# Reading a minibinder's interface, change by change

The target is a dienelactone hydrolase domain-containing protein from Eurotiomycetidae.

Target sequence: MPDFFDGAPADISWYPPQTDEQKQKLGEFFQTKAPPPNTLPRIPRVLEEANKLAPGGSGFKSWGIMGYCWGGKIASLASGKDTPFKAAVQCHPAMVDPKDAESVTIPMAMLASMDEDADTVLKYKENLKVPNHVETWSTQIHGWMAARGDLSNPEVKKEYENGYKTALAFFHEHM

Starting minibinder: QNFGILPEEAMDEFMKEAIKLFAKTLKEFKNNPDDQEKIFIKMMKEMRELAKEYGVDFDNILFILPLNS

The structures and binding effects described here may be plausible, but all are computed, not measured.

## The strand and its neighbouring helices

True or false: p.Leu62His + p.Ser69Asn should favor binding over the reference, meaning the best binder so far, initially the starting one. False; predicted binding is about the same, and the reference stays. In the binder's strand, Leu62 rests against target Ile65, Gly71, Ile74 and Ala75. Histidine keeps all but Ala75 in a shifted pose, suggesting some tolerance for polarity. The binder's last residue loses only a glancing contact with target Lys61.

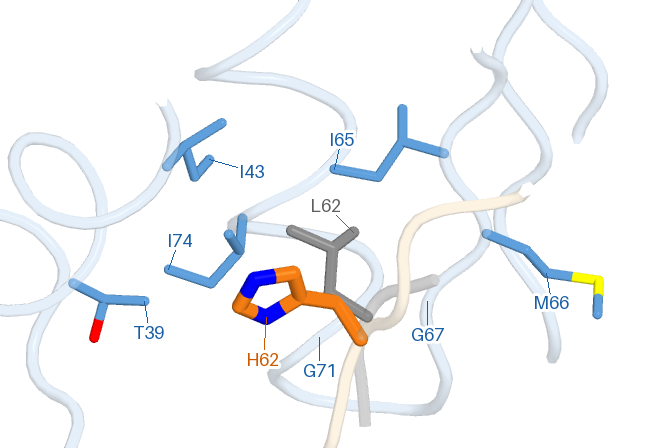
The p.Leu62His site near target Ile65, Gly71 and Ile74, with the old binder laid onto the new pose (old side chain gray, new orange, target blue). These views use one predicted model apiece and draw its polar contacts as dashes; the text goes by what most predictions agree on, which may be fewer bonds.

Does p.Arg48Met + p.Ile64Trp undermine what the reference does well? Yes, severely, in the prediction, which finds no dependable pose. Arg48, in the binder's second helix, hydrogen-bonds to the backbone of target Ala146 and Gly149, which methionine's side chain cannot replicate. Tryptophan may also crowd the spot where binder Ile64 meets target Trp63 and Phe85.

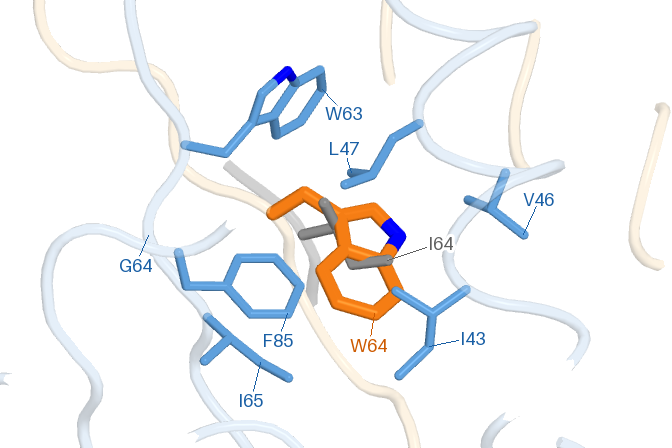
The p.Ile64Trp site among target Trp63, Ile65 and Phe85.

Is p.Phe22Met + p.Ile41Asn predicted to weaken or strengthen the association? It weakens it greatly, leaving the binder's placement uncertain. Binder Ile41 lies against target Glu161 and Lys165, whose carbon stems may suit a nonpolar neighbour better than asparagine. Phe22, in the first helix, has no regular target contact but could support the binder's fold.

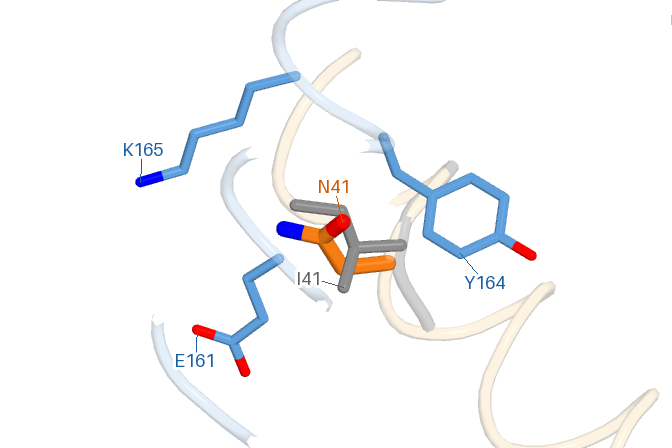
The p.Ile41Asn site near target Glu161 and Lys165, with the mutant laid onto the earlier pose.

## The first helix, the loop and the strand's proline

True or false: p.Phe29Ala + p.Asp59Asn should favor binding. False; predicted binding is much poorer. In the binder's loop, Asn59 preserves aspartate's packing and backbone hydrogen bond at target Ala147, while position 29 has no lasting target contact either way. The pose moves, however, and binder Gln36 loses its bond to target His172. Removing the phenyl ring may loosen the helices.

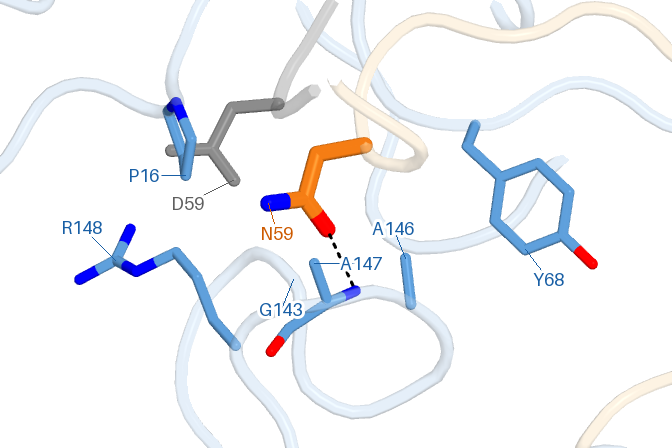
The p.Asp59Asn site beside target Ala146, Ala147 and Arg148.

Does p.Asp57Gln + p.Pro66Lys undermine the reference's modelled binding? Yes, heavily, and no convincing pose emerges. Binder Pro66 nestles against target Phe60 and Trp63, an aromatic surface that probably suits a compact ring better than a flexible, charged lysine. Binder Asp57 has no stable target contact to lose.

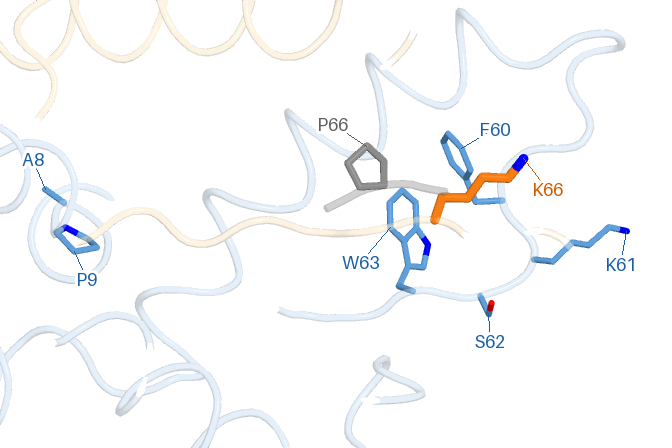
The p.Pro66Lys site by target Phe60 and Trp63.

Should p.Ala23Gly + p.Pro66Leu weaken or strengthen the association? The prediction is a sharp weakening. Binder Leu66 still reaches target Phe60 and Trp63, but the pose shifts and binder Arg48 loses its bond to target Ala146. Proline's rigidity may matter here, although glycine at binder position 23, which makes no consistent target contact, could also destabilize the first helix.

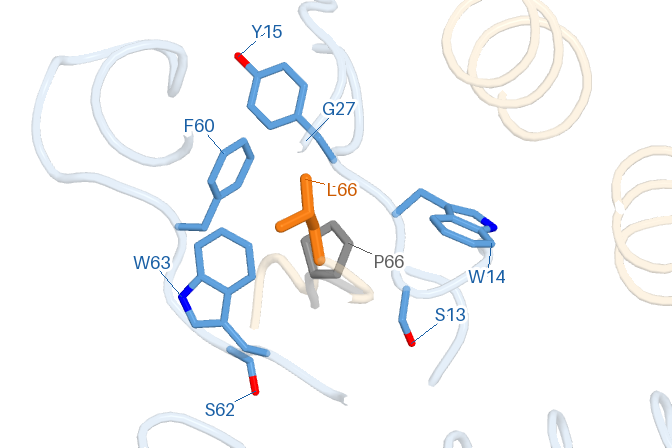
The p.Pro66Leu site with target Phe60, Ser62 and Trp63.

## The second helix and the loop

True or false: p.Phe29Gln + p.Glu37Val should favor binding. False; it is strongly disfavored in the prediction. Binder Val37 touches target Lys165 as glutamate does, minus the complementary charge. As the pose moves, binder Ile41 leaves that lysine and Gln36 loses its bond to target His172. Binder position 29 still makes no steady contact, so any role for its ring is probably indirect.

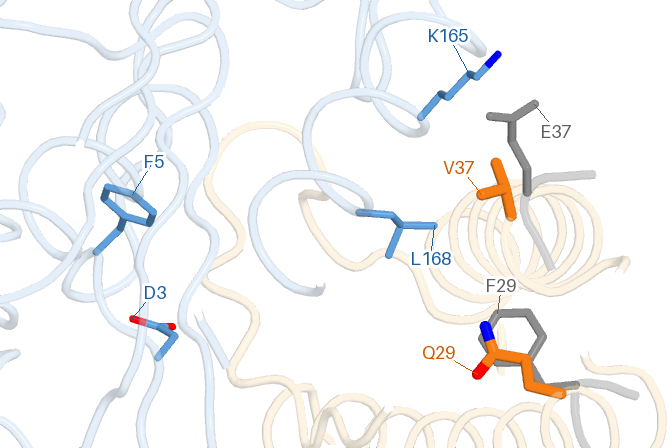
The p.Glu37Val + p.Phe29Gln sites, with target Lys165 and Leu168.

Does p.Asp59Tyr + p.Asn68Lys undermine the reference's predicted binding? Yes, it does. Binder Tyr59 gives up target Ala147 to pack against Ile12, Cys69, His142 and Arg148, hydrogen-bonding to His142. Binder Lys68 trades a faint touch on target Lys61 for Met175. Binder Phe58 gains a backbone bond to target Ala147, but Leu67 loses its own to target Ser62, so the new contacts may come at the strand's expense.

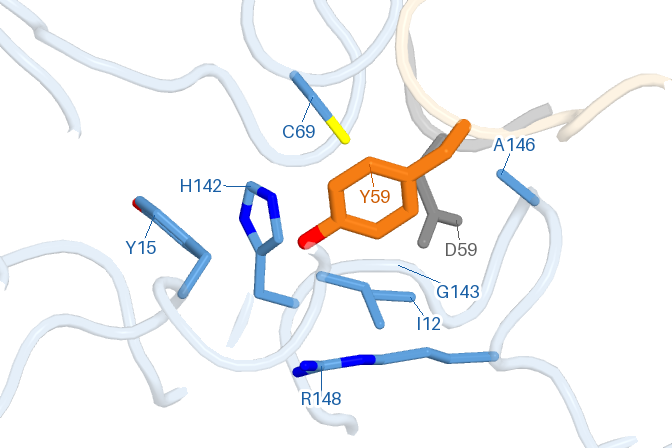
The p.Asp59Tyr site among target Ile12, Cys69, His142 and Arg148.

Is p.Lys30Arg + p.Gln36Phe expected to weaken or strengthen the association? It weakens it substantially. Binder position 36 exchanges its hydrogen bond to target His172 for packing on Leu168, apparently a poor trade. In the altered pose, binder Asn60 also loses its bond to the backbone of target Trp70. Neither side chain at binder position 30 engages the target steadily.

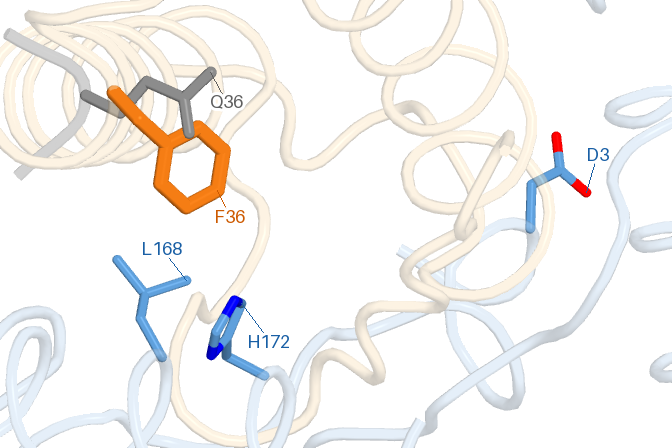
The p.Gln36Phe site near target Leu168 and His172.

True or false: p.Leu26Phe + p.Arg48Tyr should favor binding. False; predicted binding falls steeply, with no trustworthy pose. Binder Leu26 has no regular target contact, whereas Arg48 both bonds to the target's backbone and leans on its Ala147 and Leu151. Like methionine, tyrosine lacks arginine's array of hydrogen-bond donors, a plausible shared cause that neither mutant isolates.

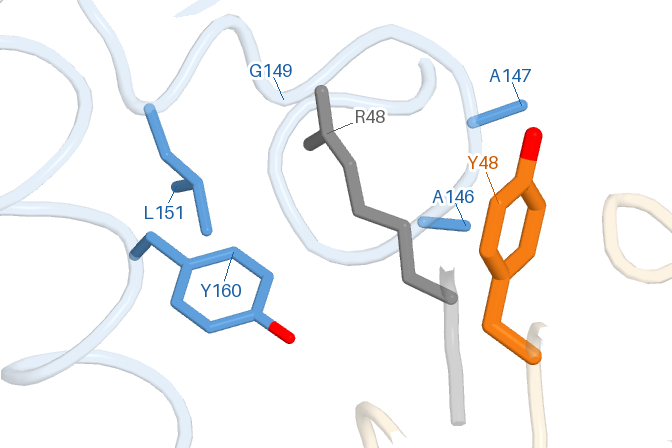
The p.Arg48Tyr site beside target Ala146, Ala147, Gly149 and Leu151.

## The helices and the middle of the strand

Does p.Leu26Trp + p.Gln36Ile undermine the reference's computed binding? Yes, it sets it back. Binder Trp26 finds no lasting target contact despite its size, and the pose shifts. Binder Ile36 merely grazes target Leu168 and, like phenylalanine, has no polar group to offer His172.

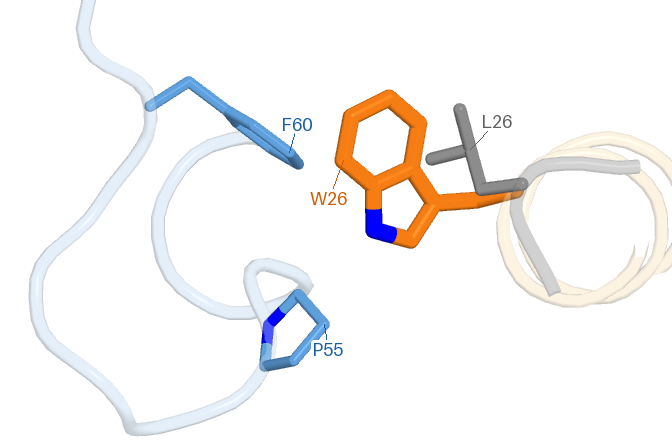
The p.Leu26Trp site near target Pro55 and Phe60, with the old binder laid onto the new pose.

Should p.Gln36Lys + p.Ile64Asn weaken or strengthen the association? It is predicted to weaken it. Binder Lys36 drops the bond to target His172 and only brushes Met1, Pro2 and Leu168. In the shifted pose, binder Asn64 retains target Trp63 and Phe85 and adds Leu47, but placing an amide among such oily residues is probably costly.

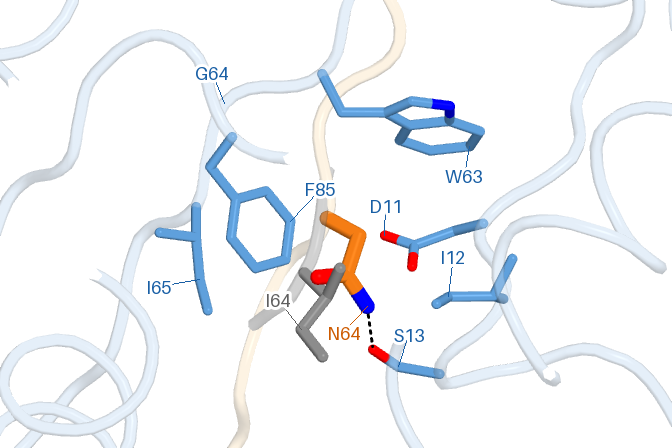
The p.Ile64Asn site with target Trp63, Ile65 and Phe85.

True or false: p.Lys30Asn + p.Lys45Ser should favor binding. False; the prediction disfavors it. Binder Lys45 lies along target Leu151 and Tyr160 and forms a salt bridge with Glu161, while serine scarcely reaches Tyr160. Those losses seem to outweigh any relief from the like charge of nearby target Lys157. Binder position 30 remains uninvolved as the pose moves.

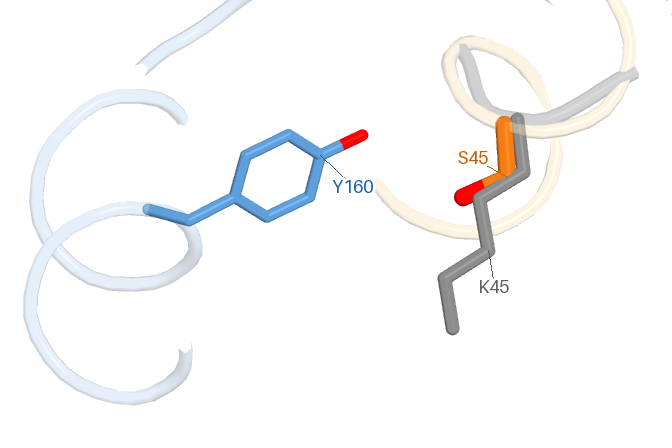
The p.Lys45Ser site by target Tyr160, with the old binder laid onto the new pose.

Does p.Met11Tyr + p.Leu65Thr undermine the reference's predicted binding? Yes. Binder Tyr11, unlike methionine, packs on target Met1, Pro2 and Asp3 and bonds to the backbone of the first two. In the shifted pose, binder Thr65 keeps its backbone bond to target Gly64 and its contact with Phe171, but packs on Gly64 instead of Met66. Shortening this nonpolar side chain may cost more than tyrosine adds.

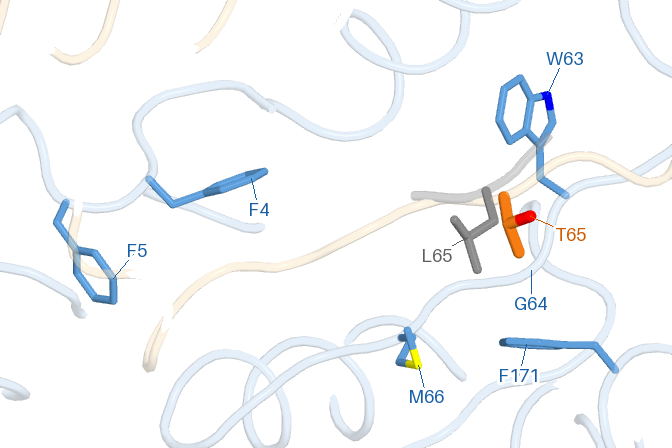
The p.Leu65Thr site among target Gly64, Met66 and Phe171.

## Where loop, strand and second helix meet the target

Is p.Leu26His + p.Asp59Asn expected to weaken or strengthen the association? It weakens it. The pose shifts, bringing binder His26 to target Phe60, Phe29 to target Leu168, and Glu8 into a salt bridge with target Arg42. Binder Asn59 leaves target Ala147 for Cys69 and a backbone bond with Trp70, while binder Asn60 loses its bond to that tryptophan. The rearranged loop may offset the gains.

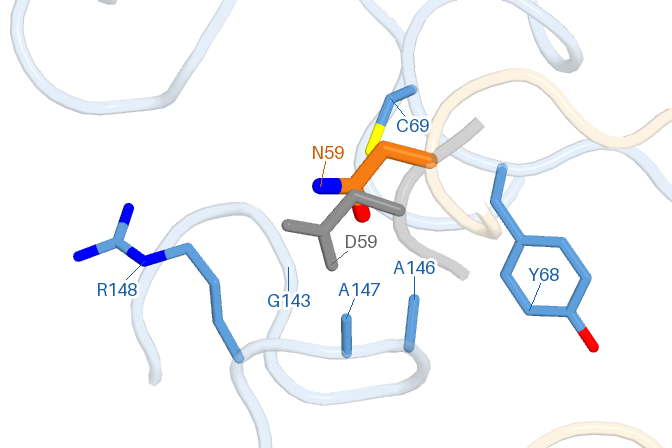
The p.Asp59Asn site near target Tyr68, Cys69 and Ala147.

True or false: p.Phe40Met + p.Leu67Val should favor binding. False; predicted binding is far weaker, and the pose is unresolved. Binder Phe40 covers target Tyr164 and Leu168, while Leu67 pairs its backbone with target Ser62 and touches Met175. Losing both a broad ring and some reach may leave these nonpolar surfaces poorly covered.

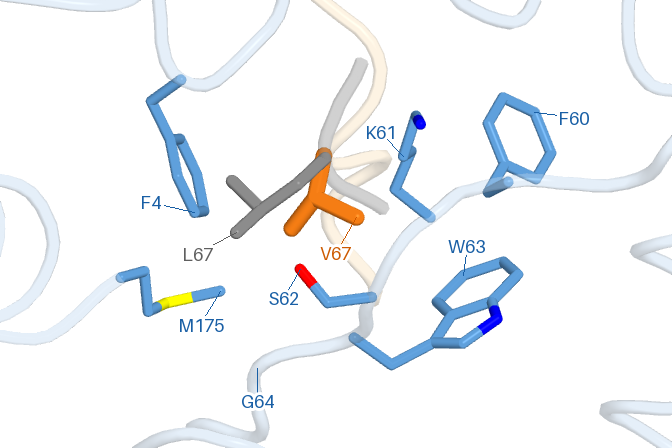
The p.Leu67Val site near target Ser62 and Met175, with the mutant laid onto the earlier pose.

Does p.Ile61Tyr + p.Phe63Met undermine what the reference does well? No, it builds on it with a large predicted gain and becomes the reference. Binder positions 61 and 63 keep their backbone bonds to target Tyr68 and Met66, respectively, though both stop packing on Tyr68. In the new pose, binder Phe29 reaches target Leu168 and Asp59 packs against Arg148 and bonds to its backbone, while binder Leu67 loses its bond to target Ser62. The binder may seat better overall, but neither change can be credited alone.

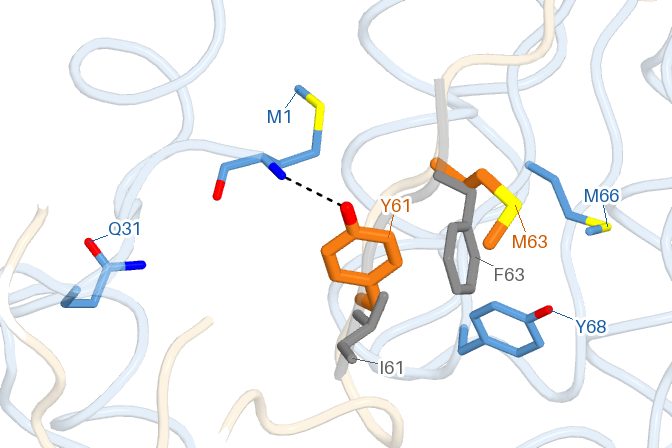
The p.Ile61Tyr + p.Phe63Met sites with target Met1, Met66 and Tyr68.

Should p.Gln36Lys + p.Met44Gly weaken or strengthen this new reference's association? It is predicted to strengthen it, and both changes carry forward. Binder Lys36 packs against target His172 in place of glutamine's hydrogen bond, so that bond appears dispensable here. Binder Gly44 gives up methionine's packing on target Met66 and Tyr164, only skimming Tyr160 and Tyr164. Binder Met63 now reaches target Tyr68 and Asp57 meets target Phe5 and Pro9, though binder Leu65 loses packing along target Gly64 to Met66. Less bulk may let neighbours settle, but the contacts do not fully explain the gain.

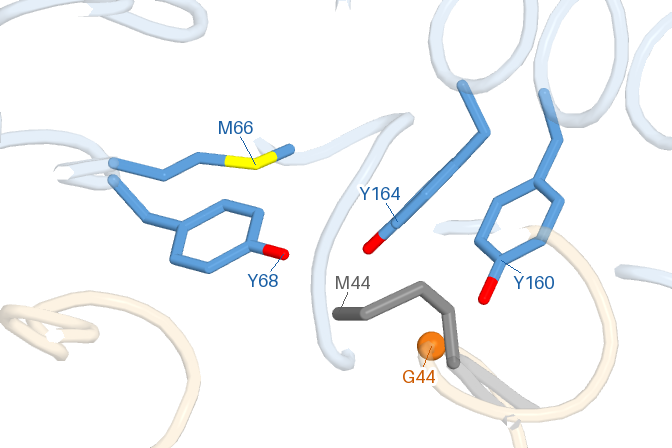
The p.Met44Gly site near target Met66, Tyr68, Tyr160 and Tyr164.

## What this target wants

The best design carries p.Gln36Lys + p.Met44Gly + p.Ile61Tyr + p.Phe63Met. It has a confidently modelled interface and is predicted to bind far better than the start.

Final minibinder: QNFGILPEEAMDEFMKEAIKLFAKTLKEFKNNPDDKEKIFIKMGKEMRELAKEYGVDFDNYLMILPLNS

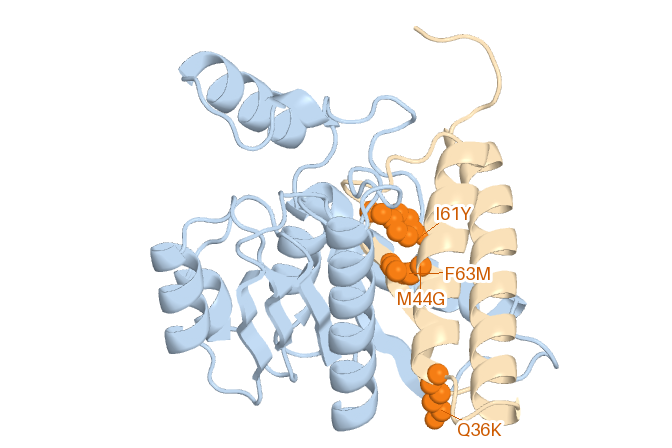
The final complex, with the target pale blue, the binder pale orange and the changed side chains as orange spheres.

The predictions favor a binder strand whose backbone pairs with the target from Lys61 to Tyr68. Its side chains should be mostly nonpolar: Leu62 against target Ile74 and Ala75, Ile64 against Trp63 and Phe85, Leu65 and Leu67 against Phe171, and a compact Pro66 against Phe60 and Trp63. Binder Tyr61 and Met63 are favored as a pair, as are Lys36 and Gly44.

On the second helix, the predictions favor keeping aromatic Phe40 on target Tyr164 and Leu168, nonpolar Ile41 on Glu161 and Lys165, positive Lys45 opposite Glu161, and Arg48 donating hydrogen bonds to the backbone around Ala146 to Gly149. In the binder's loop, small polar Asp59 and Asn60 bond to the target backbone at Ala147, Arg148 and Trp70.

Because every mutant combines changes, the cautions are inferences. Avoid replacing binder Arg48, Pro66 or Phe29, making position 64 bulky or polar, putting phenylalanine or isoleucine at 36, or shortening Lys45, Leu65 or Leu67. Extra contacts alone do not guarantee better predicted binding, especially when the loop or strand loses backbone bonds to make them.